# A minibinder for a cyanobacterial AAA ATPase

The binder covers a mixed surface on its target, an AAA ATPase from Cyanobacteriota. An arginine-rich stretch lies beside exposed tryptophans, flanked by a glycine- and proline-containing loop and a patch of valine and proline. All structures and binding effects described here come from computer prediction, not laboratory measurement.

Target sequence: MLIGPPASGKSTTAQELAAQLQALVLSTDVLREELWGDAAIQGPWPVLERVLHSRIQESVEAGRPVLIDATHARRRWRRRLIHASGLPAEVHWVGWWMQTPLSICLVWNRRRTRLVPEEVIRRFAATLSDPQASPTLSEGFAALHPLDPSRGGLQDQIRQALEGTALNQGTDDATTEA

Starting binder, 69 residues: MKIYKEGNILYFIMDYKGVPVEFALLKSENGEFWLIEEDIDDDDEDAFEALSEFLMYVWKELGINPKFQ

Computed backbone of the complex, before any changes:
């Protein structure tokens, strides 16, 4: 599970994680585009969630790790996914928490083709900085890894996080979810 | 339904089909609406479905598509 404000480098991090873990990337924006022809359409949330859970289950049954690319700034959405009854019991959730400074998120946002209002970015960053709402292991994560794509060396940051959590050979499921 | 405004933010306190929902929309400078807050417990399926249905109704009836991120 990827966690961070808009423009925090989640999609770049998802590509690097997918390469290292041979994971399938599931993006909620891509699913919205598939289902409704527009990534900006919210759609019926139960339909989106059902498709997302079905895709996760298919990937797990194929023995392939999955990365969820969505904002997940709010704890209720993170917990709702972690505790979803429609998922296989062997699923273990790993959080990849973007530490990209707010100032850099705002710079990167201005360079994007899909601009997000700066106030929205500030609100998500504030939520993720709030000890009452920021990611914690008690939400049900097997591990939480801070990453900062703005510092460079993202490949090495990911590798160090995976080594610190478990040996690559001993934890096939623990390293696959974002 | 109660709606109150604080700057460019609209706060909603309402019952939708007998389900209480509370949420906030931000109006951006380009006229888009962003869902920025919702008061839904993580296990409250009724509130999850009710807010989803309400936002779809607003989209279909008023041509307003609230964005979510």
């Amino acid at each position: 599970m990827l966690i961070g404000p808009p423009a925090s480098g989640k999609s770049t991090t998802a590509q690097e994680l997918a390469a290292q873990l041979q994971a399938l990337v599931l993006s909620t924006d891509v699913l919205r585009e598939e289902l409704w022809g527009d990534a900006a359409i919210q759609g019926p949330w139960p339909v989106l969630e059902r498709v997302l859970h079905s895709r996760i289950q298919e990937s797990v049954e194929a023995g392939r790790p999955v990365l969820i690319d969505a904002t997940h700034a709010r704890r209720r959405w993170r917990r709702r996914l972690i505790h979803a009854s429609g998922l296989p019991a062997e699923v273990h959730w790993v959080g990849w928490w973007m530490q990209t400074p707010l100032s850099i998120c705002l710079v990167w946002n201005r360079r994007r083709t899909r601009l997000v209002p700066e106030e929205v970015i500030r609100r998500f960053a504030a939520t993720l900085s709030d000890p009452q709402a920021s990611p914690t292991l008690s939400e049900g994560f097997a591990a939480l890894h801070p990453l900062d794509p703005s510092r460079g060396g993202l490949q090495d940051q990911i590798r160090q996080a995976l080594e610190g959590t478990a040996l690559n050979q001993g934890t096939d499921d623990a390293t696959t979810e974002a | 339904m109660k709606i109150y405004k604080e700057g460019n933010i609209l706060y909603f306190i309402m019952d939708y089909k007998g389900v209480p929902v509370e949420f906030a929309l931000l109006k951006s400078e380009n006229g888009e609406f962003w869902l920025i807050e919702e008061d839904i417990d993580d296990d409250d399926e009724d509130a999850f479905e009710a807010l989803s249905e309400f936002l779809m109704y607003v989209w279909k009836e008023l041509g307003i598509n609230p964005k979510f991120q």

Each trial edits the baseline, the best design up to that point, and is compared with it.

## The binder's helix and tail

Trial 1 changes phenylalanine 48 to aspartate, in the binder's helix. Direction of predicted binding: sharply upward. The ring lay against the target's Trp45, Pro46, Trp77 and Arg80, whereas Asp48 makes a backbone-mediated hydrogen bond with Arg80. The binder also settles into a different position. A small acid plausibly suits this positively charged surface better than a bulky ring, though the repositioning may contribute too. This design becomes the baseline.

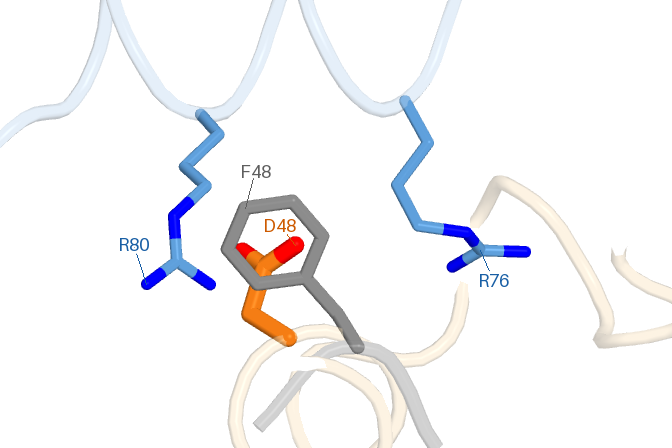
Phenylalanine 48 to aspartate near the target's Arg76 and Arg80, with the old binder overlaid on the new pose, the old side chain gray, the new one orange and target residues blue. The close-ups each come from a single predicted structure, whose polar contacts are dashed; the description keeps to bonds found in a majority of the models.

In trial 2, the binder's tail is changed by lysine 67 to tyrosine. What follows for predicted binding is impairment. Lysine touched the target's Gln42 and sat near the like-charged Arg114. Tyrosine keeps the Gln42 contact and hydrogen bonds to Asp29, Arg32 and Arg114, while the binder's Ser28 leaves the target's Pro117. The local contacts look attractive and do not explain the loss. Lys67 stays.

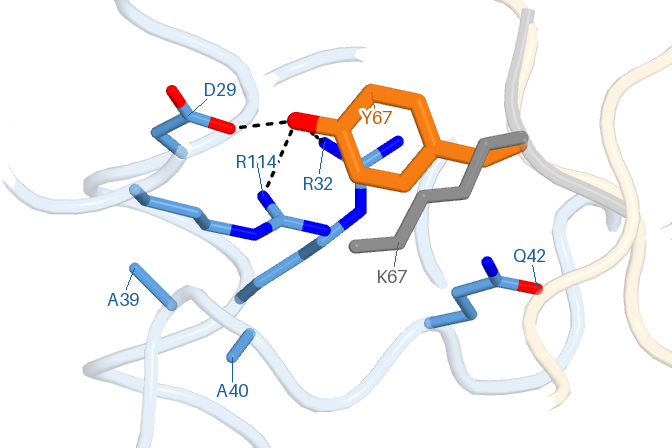
Lysine 67 to tyrosine, with the target's Asp29, Arg32, Gln42 and Arg114.

Trial 3, leucine 51 to glutamate, is as I read the prediction a gain for binding. This helix leucine only grazed the target's Trp77. Glutamate hydrogen bonds to that tryptophan and forms a salt bridge with Arg76, probably a better use of a position facing polar partners. The binder's nearby loop trades contacts, with Asp42 engaging the target's Arg74 and Arg76 as Ile40 and Asp41 release Arg76. Glu51 joins the baseline.

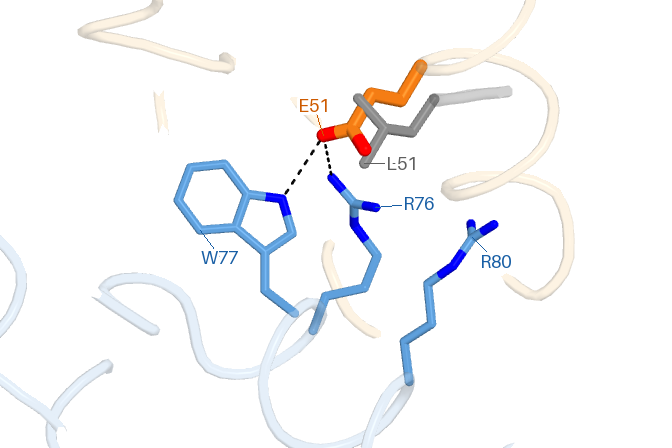
Leucine 51 to glutamate, with the target's Arg76, Trp77 and Arg80.

Following lysine 67 to tyrosine in trial 4, the modelled complex shows impaired binding. In this baseline, lysine forms a salt bridge with the target's Asp29. Tyrosine gives that up and hydrogen bonds to Arg114, and the binder's Gln69 loses its hold on the target's Arg32 and His72. The ring may disturb how the tail lies, and the edit is dropped.

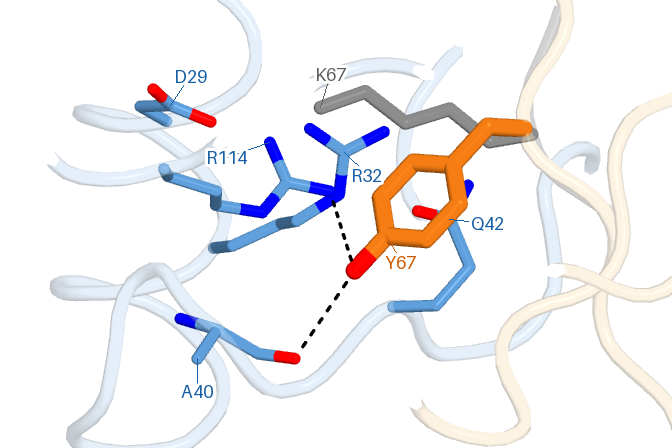
Lysine 67 to tyrosine among the target's Asp29, Arg32, Gln42 and Arg114.

## The fourth strand and the helix beside it

Trial 5 combines glutamate 32 to methionine with glutamate 37 to aspartate, both in the binder's fourth strand. Direction of predicted binding: upward. Position 32 exchanges a salt bridge with the target's Arg114 for packing against Gln42. The shorter acid at 37 switches its salt bridge from Arg123 to Arg74. Either could help, and the trial cannot separate them. Both are carried forward.

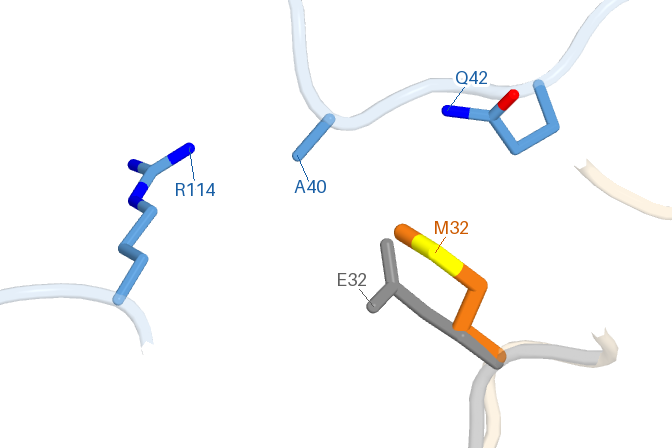
Glutamate 32 to methionine, with the target's Ala40, Gln42 and Arg114.

In trial 6, the binder's helix is changed by glutamate 49 to lysine. The prediction is no net effect on binding. Neither side chain makes lasting contact with the target, which probably explains why reversing the charge is tolerated. The binder's Glu51 picks up a salt bridge to the target's Arg80, but the baseline stands.

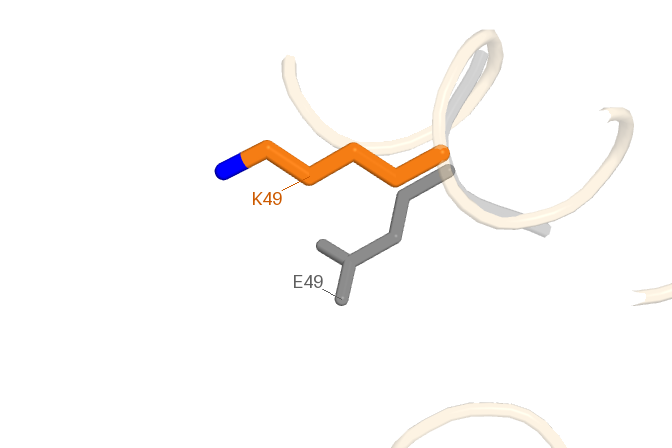
Glutamate 49 to lysine, with no target residue near enough to draw.

## Around the target's Gln42

The way I see it, lysine 67 to tyrosine in trial 7 is a predicted loss for binding. The ring rests against the target's Arg32 and Gln42 without replacing the salt bridge to Asp29. Farther away, the binder's Trp34 loses contact with the target's Phe124, so the cost may extend beyond the tail. Lysine is retained.

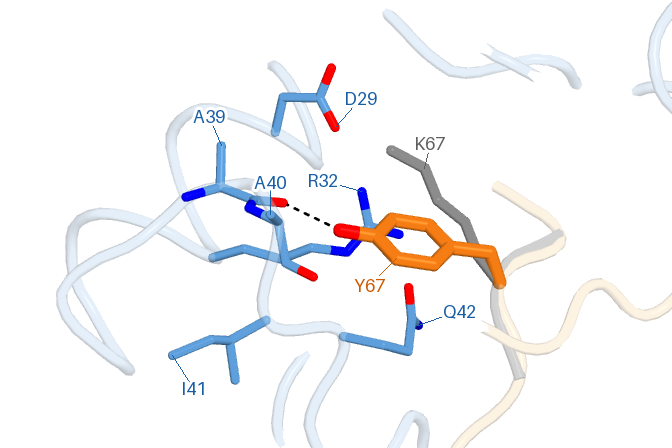
Lysine 67 to tyrosine beside the target's Asp29, Arg32 and Gln42.

Following methionine 32 to glutamate together with lysine 67 to tyrosine in trial 8, the complex is predicted to bind less well. Glu32 leaves the target's Gln42 and recovers its bridge to Arg114. Tyr67 hydrogen bonds to Gln42 but lacks the Asp29 bridge, and the binder's Gln69 loses hydrogen bonds. Since tyrosine alone already sets the design back, this says little about position 32. Neither edit is kept.

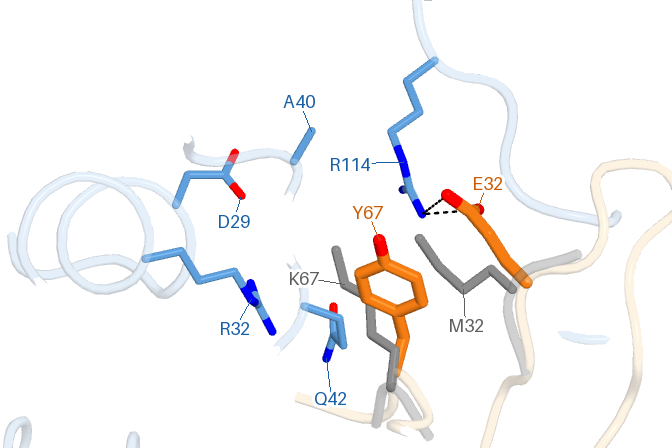
Methionine 32 to glutamate and lysine 67 to tyrosine, with the target's Asp29, Arg32, Gln42 and Arg114.

Trial 9 changes asparagine 65 to glutamine, in the binder's tail. Direction of computed binding: downward. Asparagine hydrogen bonded to the backbone of the target's Gln42 while nestling against Gly43 and Pro44. Glutamine still touches the latter pair but loses the hydrogen bond, and the binder's Leu55 and Trp59 part from the target's Trp45 and Pro44. One extra methylene seems to misplace the amide, so Asn65 stays.

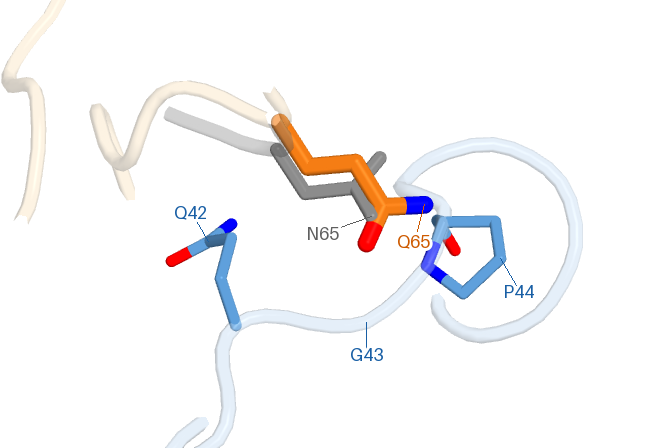
Asparagine 65 to glutamine, with the target's Gln42, Gly43 and Pro44.

## The arginine cluster and the binder's outlying positions

In trial 10, the binder is changed by aspartate 48 to tryptophan. What follows for predicted binding is severe impairment. In the baseline, Asp48 forms salt bridges with the target's Arg76 and Arg80. With tryptophan, the binder cannot be placed reliably, so its new contacts are unknown. Together with the original phenylalanine, this suggests the site prefers a compact acid to an aromatic ring. Aspartate stays.

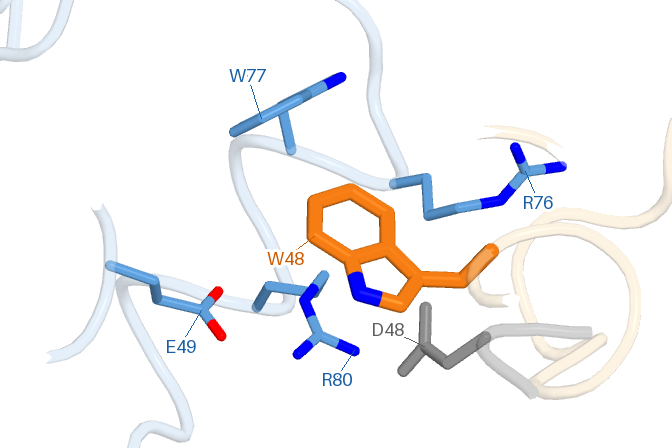
Aspartate 48 to tryptophan, with the target's Arg76, Trp77 and Arg80.

Trial 11 pairs asparagine 30 to aspartate with lysine 67 to tyrosine, which I read as a predicted loss for binding. Loop position 30 has no persistent target partner in either form. Tyr67 again forfeits the bridge to the target's Asp29, and the binder's Asp37 loses its bridge to Arg74. Tyrosine is the likelier cause, given its behavior alone. Both edits are discarded.

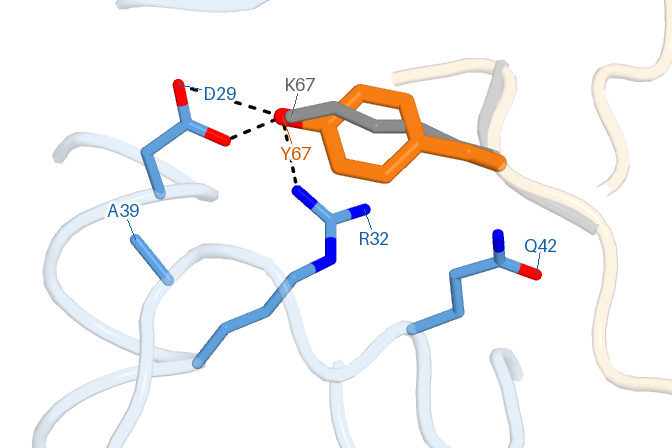
Lysine 67 to tyrosine, one of the paired edits, with the target's Asp29, Arg32 and Gln42.

Following glutamate 38 to isoleucine in trial 12, the modelled complex shows essentially unchanged binding. This fourth-strand residue gives up salt bridges to the target's Arg74 and Arg76 but retains its packing and backbone hydrogen bond with Arg74. The binder's Ile40 and Asp42 add hydrogen bonds nearby, which may compensate. The baseline keeps Glu38.

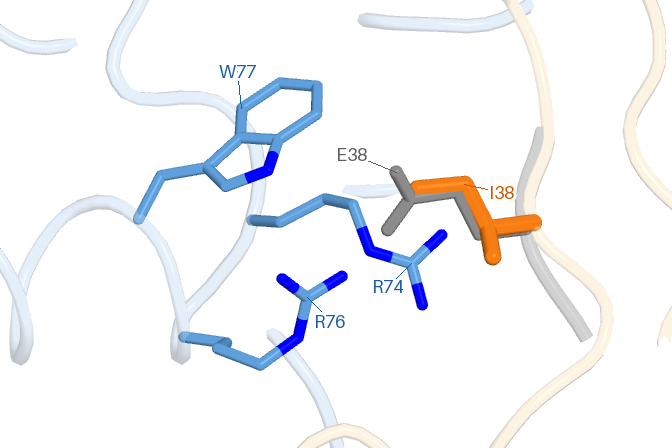
Glutamate 38 to isoleucine, with the target's Arg74, Arg76 and Trp77.

Trial 13 changes glutamate 38 to arginine. Direction of predicted binding: steeply downward. The new side chain touches the target's Arg74 and Trp77 but brings positive charge close to Arg74 and Arg76. The backbone hydrogen bond disappears, as does the salt bridge from the binder's Asp37. Since isoleucine is tolerated, repulsion and the disrupted strand contact are likelier explanations than the missing acid alone. The edit is dropped.

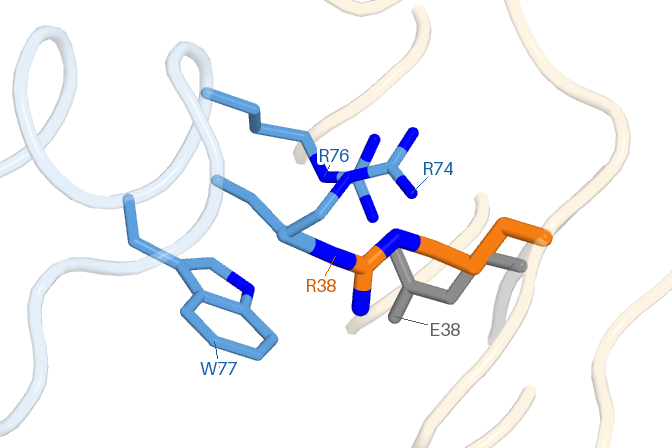
Glutamate 38 to arginine, with the target's Arg74, Arg76 and Trp77.

In trial 14, the binder is changed by glutamate 6 to lysine and lysine 67 to tyrosine. Predicted binding is impaired. Position 6, in the first strand, engages the target in neither form. Tyr67 replaces its salt bridge with hydrogen bonds to the target's Asp29, Arg32 and Arg114, while the binder's Trp34 again leaves Phe124. The result matches tyrosine alone, and neither edit is kept.

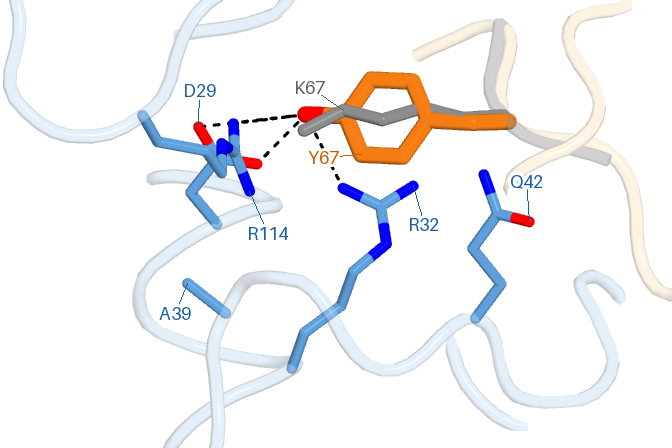
Lysine 67 to tyrosine, one of the paired edits, near the target's Asp29, Arg32, Gln42 and Arg114.

As I see it, aspartate 43 to glutamine in trial 15 is a non-event for predicted binding. This loop acid formed a salt bridge with the target's Arg79, whereas glutamine finds no regular partner. The binder's Asp42 also loses its bridge to Arg74. These loop bridges apparently add little, perhaps because other acids still engage the cluster. The baseline is unchanged.

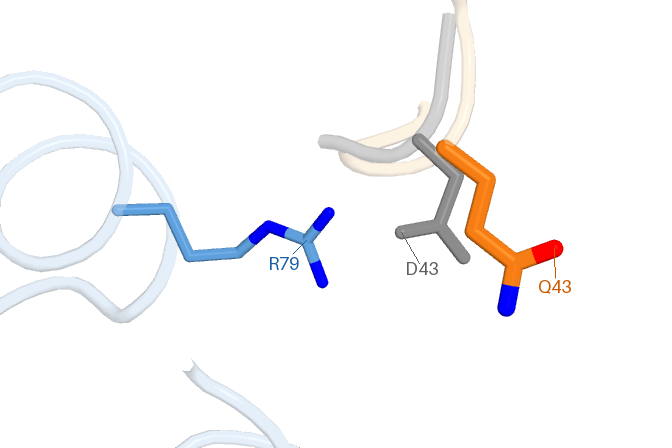
Aspartate 43 to glutamine, with the target's Arg79.

## The interface as a whole

The best design is the one from trial 5, carrying Met32, Asp37, Asp48 and Glu51. It is predicted to bind far better than the starting binder, and its interface is modelled with confidence.

Final binder: MKIYKEGNILYFIMDYKGVPVEFALLKSENGMFWLIDEDIDDDDEDADEAESEFLMYVWKELGINPKFQ

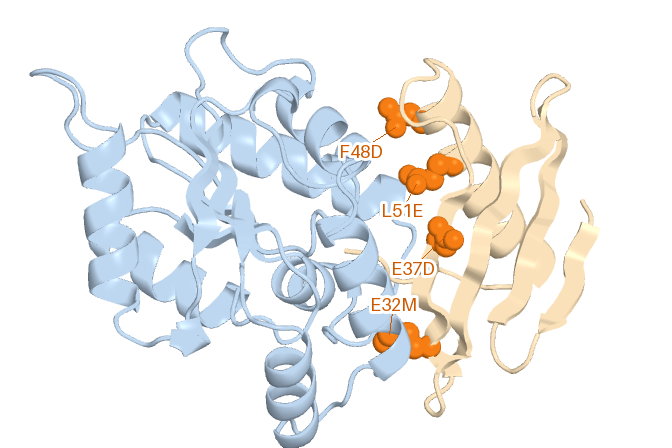
The final complex, with the target pale blue, the binder pale orange and side chains that differ from the start as orange spheres.

Above all, the predictions favor acids facing the target's Arg74, Arg76 and Arg80. The binder's helix does best with a compact aspartate at 48 and a glutamate at 51 that also reaches the target's Trp77. Methionine at 32 and aspartate at 37 are supported as a pair. Binder positions 38 and 43 tolerate the neutral replacements tried.

Around this charged center, the binder's Leu26, Trp34 and Ile36 cover the target's Val120 region, and its Leu55, Trp59 and Phe68 meet the target's Pro44 and Trp45, although no trial edits these nonpolar residues. In the tail, the predictions favor a short amide at 65 and lysine at 67. They argue against aromatic rings at 48, positive charge at 38, a longer amide at 65 and tyrosine at 67, even when that tyrosine makes new hydrogen bonds.